The target was an NlpC/P60 family protein from Leifsonia, possibly a single domain of it: MAPPATADPIETIDEAASGRATAQHLTVSAVVASARLDRDDPVASAVAGIIAGHGGAAGERAADSIVNALAAGGTREKVVATALTYLGDPYVLDGADHSGIDCSGLVMQAYAAVGVRLGHLVHLQDDAGTRIDEADARPGDLVVFDDEEHIALYLGGGMIVQAPEVGRPVEVTTVWSGVPHHFTTLLGATQ

The starting design was a 65-residue minibinder: SRKEKAKRLIRKIRKQFGEKLSPDEEEVLDLFEEIVEDDDDDEDIDEQLFILLIIFAVYLYINLQ

Predicted structure:
């Protein structure tokens, strides 16, 4: 099954890899590898089977991006995994917990999990890091939108996790292509 | 703890998706729940299992919302 056409960098990478394998096979292998489990683990097999059977090409690309983000290991893995525990939590301005969280609150909580204390404001978080080109951005780095008006946590492959706005809970989506943005790293190349 | 975070995430998934879960999605969620509810007070869940739950959760949130 070929993935649908898209401009997403993750789909381009998956298409190159799947030139020798189906998208379903690549997804199963990525799930097993990212979880560092035996290929025969029954829970890993069940999850991989659902993703392969129920996701369309877009769902598979998103799943592959998240798996790759979590395979980053170490500090980056913990930052990303922590942020993802907030999925579905409501947006609340100035919020920083599971009952309500805003864009910079999500970044603050994710980095607190690895001992990095950030201010609860986008410009403080952007200023704490170093601007990098998109090509150098890795899972756990920051995407800063619209002159420090909004911030998200990068997952790689053009994907982000964010607390977007009142009425929209924490979500995984693509970088907003119609909004000016830049990438900032708090972790550098070795982390 | 990863166990407490996992329990919260599972509870949130059931509350938010409920009837939208397919039978095999519900079965997998039941497996995760059985594992996290198997209480040994000193035992947290494996990091590998936690990562797998995170992957599954992201899949659900992308495909069911």

The site comprised a largely hydrophobic helical surface, including target Val43, Val47, Ile50, Val67, Leu70 and Leu84, bordered by the charged Arg36, Glu77 and Asp89. The binder's third helix covered most of it, while the second helix lay against target Val43 to Ile50 and the first reached the loop at target Leu87 to Asp89. All structures and outcomes described here were predicted computationally, and none was tested by experiment.

## Leu9 and Glu25

With alanine in place of Leu9 and lysine in place of Glu25, predicted affinity fell sharply. In the starting design, Leu9 of the first helix had only grazed target Thr85, and Glu25 of the second had rested on target Ile50. The mutant could not be placed reliably on the target, and the two effects could not be separated.

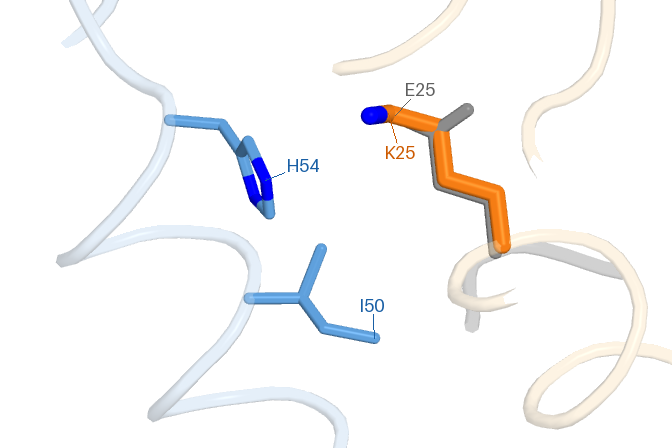
Lysine in place of Glu25 is shown near target Ile50 and His54, with the old side chain gray, the new one orange and target residues blue. Throughout, dashed lines are the polar contacts of just the one model drawn; the text counts only contacts that most of the models share.

## Gln16 and Leu49

Glutamate in place of Gln16 and phenylalanine in place of Leu49 gave a poorer predicted binder. Position 16 lost its faint contact with target Gly88, while the new ring on the third helix reached target Val43. The salt bridge from binder Glu47 to target Arg36 also disappeared. The added hydrophobic contact apparently did not offset the other changes.

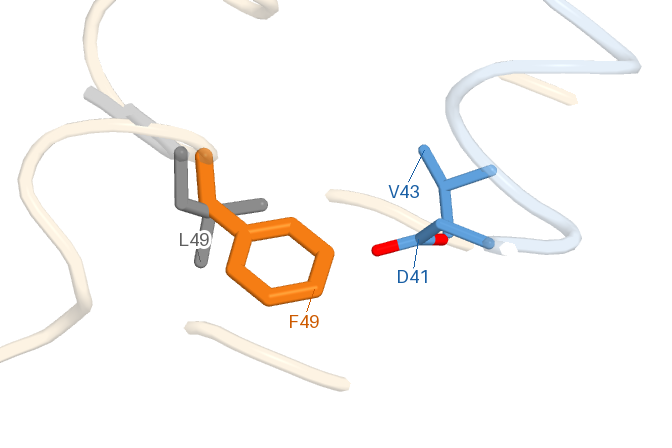
Phenylalanine in place of Leu49 is shown with target Asp41 and Val43.

## Glu47

Leucine in place of Glu47 was predicted to be deleterious. This third-helix glutamate had paired with target Arg36 but also sat near the like-charged target Glu77. Leucine could offer neither attraction nor repulsion, and no dependable binding mode emerged. A hydrophobic side chain may suit these charged surroundings poorly.

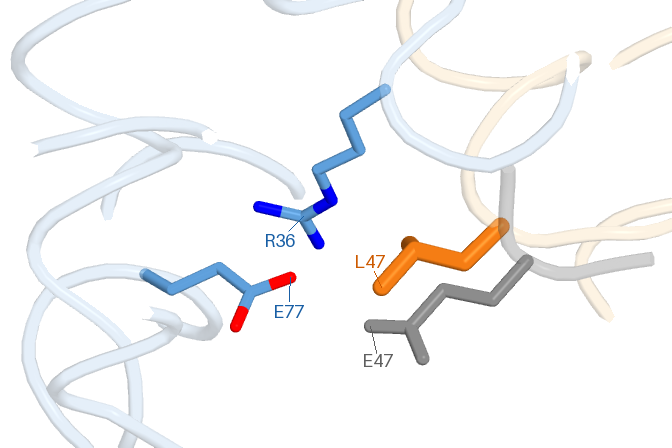
Leucine in place of Glu47 is shown with target Arg36 and Glu77.

## Gln16

Arginine in place of Gln16 was expected to hurt badly. The first-helix glutamine had only brushed target Gly88, and the mutant's position on the target was uncertain. So slight a contact did not explain so large a loss.

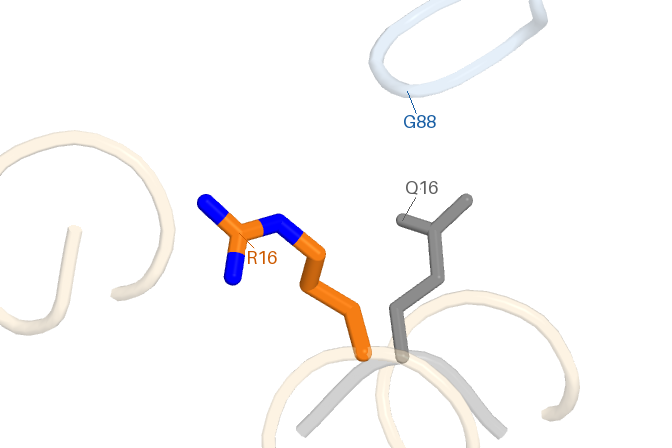
Arginine in place of Gln16 is shown beside target Gly88.

## Arg8 and Gln48

The mutant with lysine in place of Arg8 and methionine in place of Gln48 was a much poorer predicted binder. Arg8, in the first helix, had leaned on target His98, and Gln48, in the third, on target Ala35, Arg36 and Leu37. One substitution preserved a charge and the other removed a polar amide, but without a reliable complex or separate mutants, neither could be blamed.

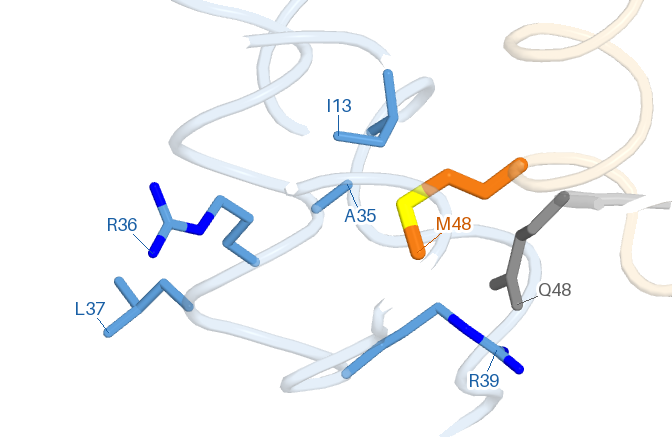
Methionine in place of Gln48 is shown with target Ala35, Arg36 and Leu37.

## Ser22 and Val28

Predicted affinity dropped steeply with methionine in place of Ser22 and lysine in place of Val28. The loop serine had scarcely reached target His54, whereas the second-helix valine had nestled against target Ala46 and Ile50. Pressing a charge onto that nonpolar patch may have been costly, although the mutant yielded no trustworthy arrangement and the methionine could also have contributed.

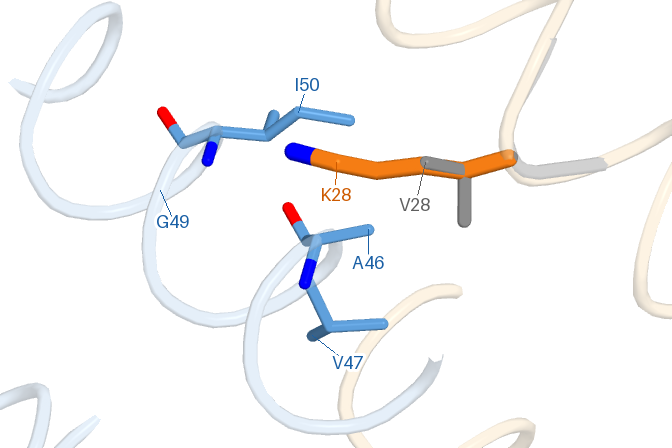
Lysine in place of Val28 is laid onto the earlier design's pose, near target Ala46, Val47 and Ile50.

## Ile51

With lysine in place of binder Ile51, predicted affinity rose greatly. The third-helix isoleucine had lain against target Leu70 and Glu77. Lysine kept both contacts and added a salt bridge to Glu77 and a hydrogen bond to the Leu70 backbone. Its hydrocarbon stem and charged tip probably matched this boundary between nonpolar and acidic surface. Although binder Glu47 lost its salt bridge to target Arg36, this mutant replaced the starting design as the running best.

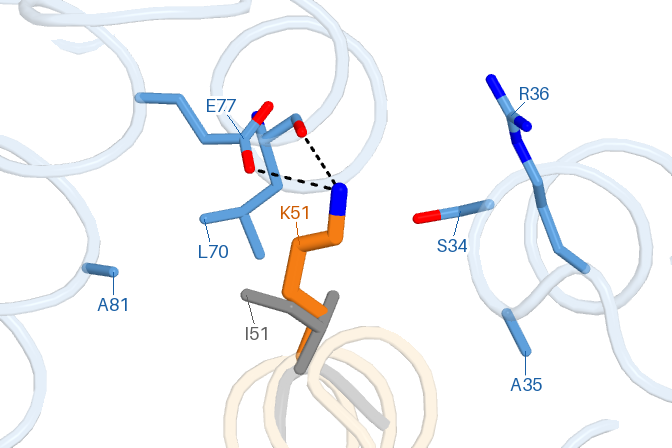
Lysine in place of binder Ile51 is shown with target Arg36, Leu70 and Glu77.

## Glu33

Glutamine in place of Glu33 was predicted to be neutral. Neither side chain made a persistent contact with the target from this second-helix position, which probably explained why the charge was dispensable.

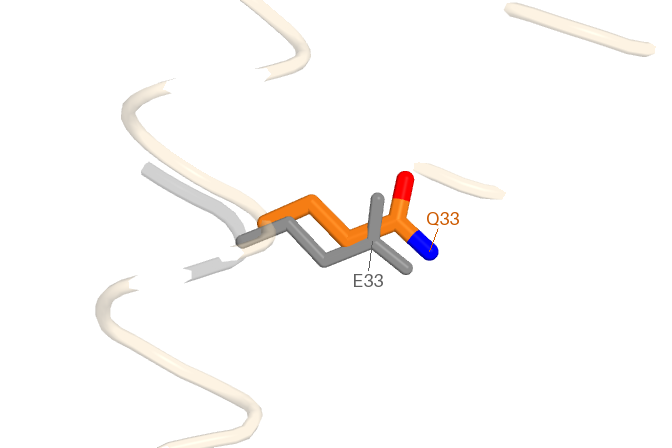
Glutamine in place of Glu33 is shown, with no target residue near enough to draw.

## Arg8 and Lys12

The modelled interface deteriorated markedly with asparagine in place of Arg8 and valine in place of Lys12. Lys12, in the first helix, had formed a salt bridge with target Asp89 and hydrogen bonds to the backbone of target Thr85 and Leu87. Valine, short and nonpolar, merely touched target Gly88, and Asn8 hardly reached target His98. Binder Gln16 also lost a hydrogen bond to the target Gly88 backbone, though binder Tyr59 gained one to target His54. A weakened hold on the target loop was a plausible cause.

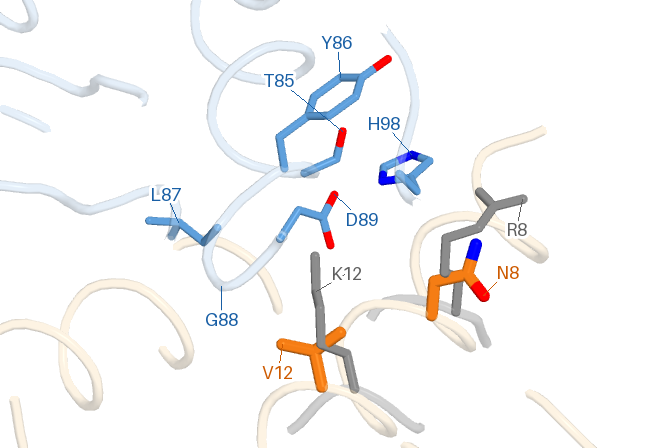
Valine in place of Lys12 and asparagine in place of Arg8 are shown with target Thr85 to Asp89 and His98.

## Gln48 and Ala57

Leucine in place of Gln48 and aspartate in place of Ala57 were together predicted to be strongly deleterious. In the running best, these third-helix residues had met target Ala35 and skimmed target Leu87, respectively. No reliable complex was obtained. A carboxylate beside Leu87 might have been unfavorable, as might the loss of the glutamine.

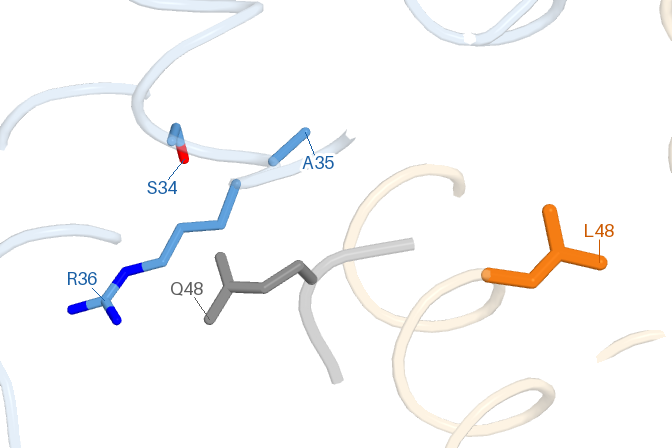
Leucine in place of Gln48 is laid onto the earlier design's pose, near target Ser34, Ala35 and Arg36.

## Ile55

Asparagine in place of Ile55 produced a far poorer predicted binder. The isoleucine, midway along the third helix, had sat against target Val67 and Leu70, and the mutant had no well-defined placement. An amide probably found no hydrogen-bonding partners on this hydrophobic surface to replace water.

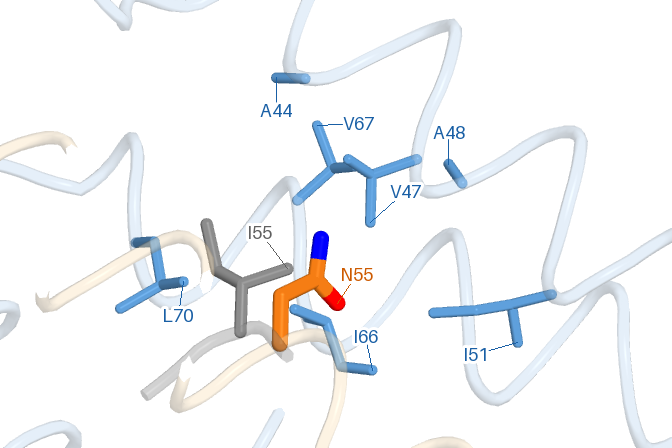
Asparagine in place of Ile55 is shown among target Val47, Ile66, Val67 and Leu70.

## Ile54 and Val58

The modelled interface improved with leucine in place of Ile54 and glycine in place of Val58, both in the third helix. Leu54 retained contacts with target Leu70, Ala81 and Leu84 and added Thr85. Gly58 gave up most of the valine's packing against target Ile66, Leu84 and Leu87.

Nearby, binder Tyr61 gained a backbone-to-backbone hydrogen bond with target Val172, and binder Asn63 a hydrogen bond to target Glu171. Binder Phe56 and Tyr59 lost contact with target Ile50 and His54, respectively. Removing bulk may have let the binder's tail approach the target strand, but neither substitution was tested alone. Both joined Lys51 in the running best.

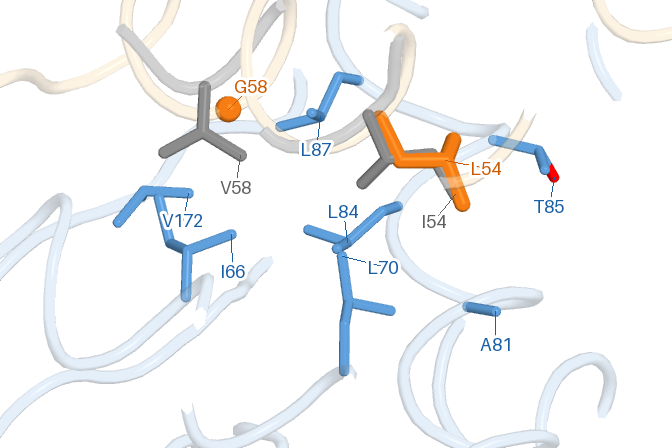
Leucine in place of Ile54 and glycine in place of Val58 are shown with target Ile66, Leu70, Leu84, Thr85 and Val172.

## Leu49 and Asn63

Isoleucine in place of both Leu49 and Asn63 left predicted affinity about level. Position 49 loosened its contact with target Val43. In the tail, position 63 traded hydrogen bonds with target Glu171, Val172 and Thr173 for packing against target Gly55 and Gly59, and binder Tyr61 lost its bond to the strand. New packing, including that of binder Phe56 against target Ile50, may have compensated.

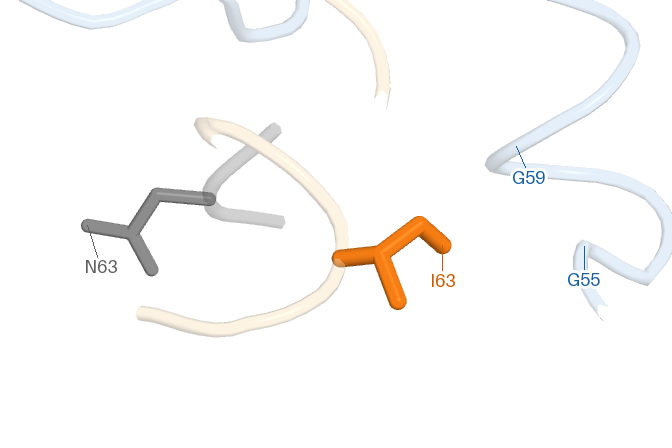
Isoleucine in place of Asn63 is shown near target Gly55 and Gly59, with the old binder laid onto the new pose.

## Leu49 and Ile62

Isoleucine in place of Leu49 with phenylalanine in place of Ile62 was expected neither to help nor to hurt. The ring kept the tail's contacts with target Ala62 and Val172 and extended to target Ala58, Gly59, Met159 and Thr173. However, Ile49 only grazed target Val43, and binder Asn63 and Leu64 lost some packing, so gains and losses may have cancelled.

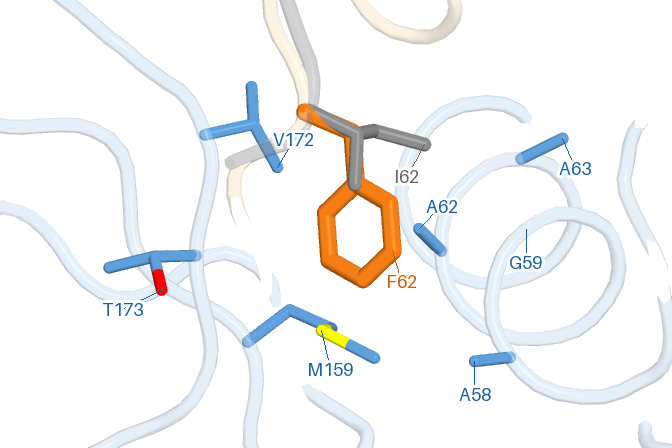
Phenylalanine in place of Ile62 is shown with target Ala62, Met159 and Val172.

## Glu47 and Leu49

Lysine in place of Glu47 and phenylalanine in place of Leu49 made a comparable predicted binder. Lys47 turned the repulsion with target Glu77 into a salt bridge, while Phe49 lost the leucine's contact with target Val43. These effects may have balanced, or Glu77, already paired with binder Lys51, may have had little more to offer.

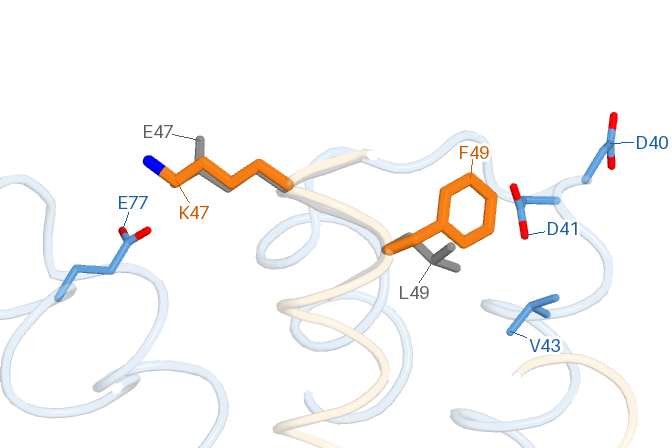
Phenylalanine in place of Leu49 and lysine in place of Glu47 are shown with target Asp40, Asp41, Val43 and Glu77.

## Arg8 and Leu64

Predicted affinity hardly moved with asparagine in place of Arg8 and histidine in place of Leu64. Position 8 largely withdrew from target His98, and position 64 released target Ala58. This tolerance suggested that the earlier loss with Asn8 and Val12 arose mainly at position 12, although the backgrounds differed.

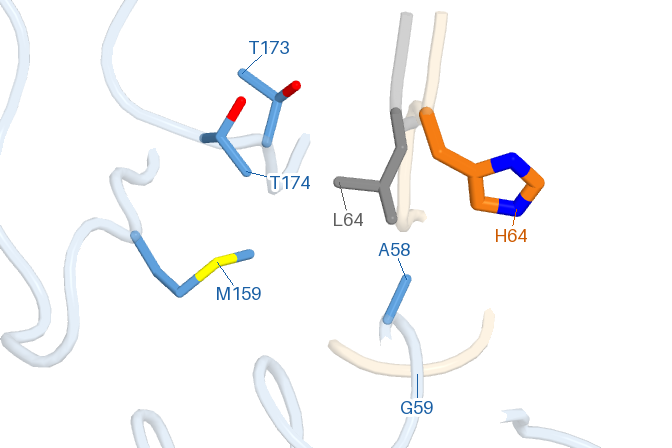
Histidine in place of Leu64 is shown with target Ala58, Met159 and Thr174.

## Ile55 and Leu64

Valine in place of Ile55 and methionine in place of Leu64 were jointly predicted to be neutral. Valine kept the contact with target Val67 and added Ile66, while methionine extended from target Ala58 to Met159 and Thr174. Unlike asparagine, valine preserved the hydrophobic character that position 55 appeared to need.

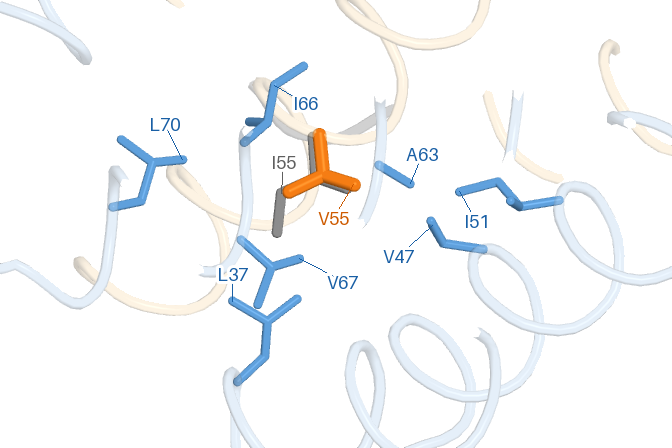
Valine in place of Ile55 is shown among target Ile66, Val67 and Leu70.

## Ala57 and Leu64

Lysine in place of Ala57 and phenylalanine in place of Leu64 were expected to hurt severely. The original residues had lightly touched target Leu87 and rested on target Ala58, respectively, and the mutant could not be positioned with confidence. Both mutants with a charge at position 57 fared badly, hinting at a need for a small or uncharged residue, though each carried a second substitution.

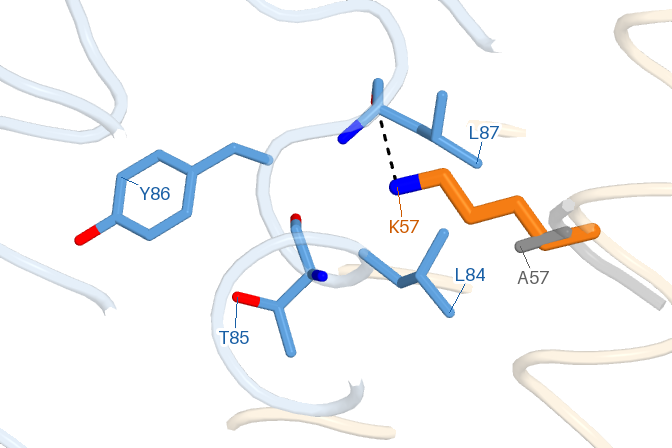
Lysine in place of Ala57 is shown with target Leu84 to Leu87.

## The final design

The overall best carried lysine in place of Ile51, leucine in place of Ile54 and glycine in place of Val58. It was a far better predicted binder than the starting design, and its interface was modelled with confidence.

Its sequence was: SRKEKAKRLIRKIRKQFGEKLSPDEEEVLDLFEEIVEDDDDDEDIDEQLFKLLLIFAGYLYINLQ

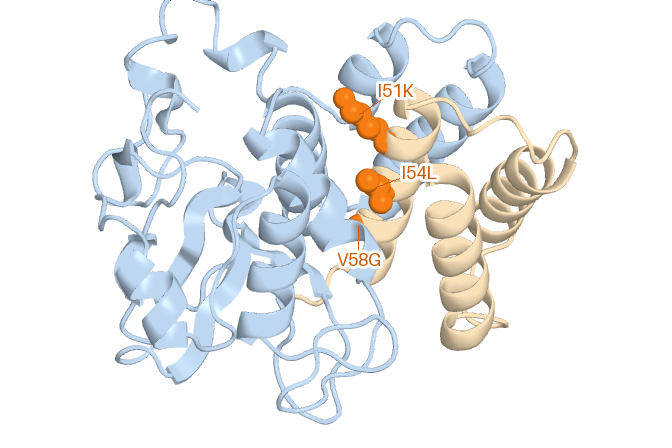
The whole final complex is shown with the target pale blue, the binder pale orange and the side chains that differ from the start as orange spheres.

## What the predictions favored

The predictions favored a hydrophobic third helix with charged partners at its edges. The clearest gain came from lysine at binder position 51, paired with target Glu77. Position 55 called for a nonpolar side chain, such as isoleucine or valine, against target Val67. Leu54 and Gly58 were favored as a pair, accompanied by hydrogen bonds from the tail to the target strand. Less direct evidence supported keeping binder Lys12 against target Asp89 and the neighboring backbone, and binder Val28 against target Ala46 and Ile50.

The predictions disfavored asparagine at binder position 55, arginine at 16 and leucine at 47. Charges at 28 or 57 and hydrophobic replacements for Gln48 were also suspect, though seen only in double mutants. Positions 33, 49 and 62 to 64 tolerated some change, but mutants with extra hydrophobic contacts in the tail brought no predicted gain.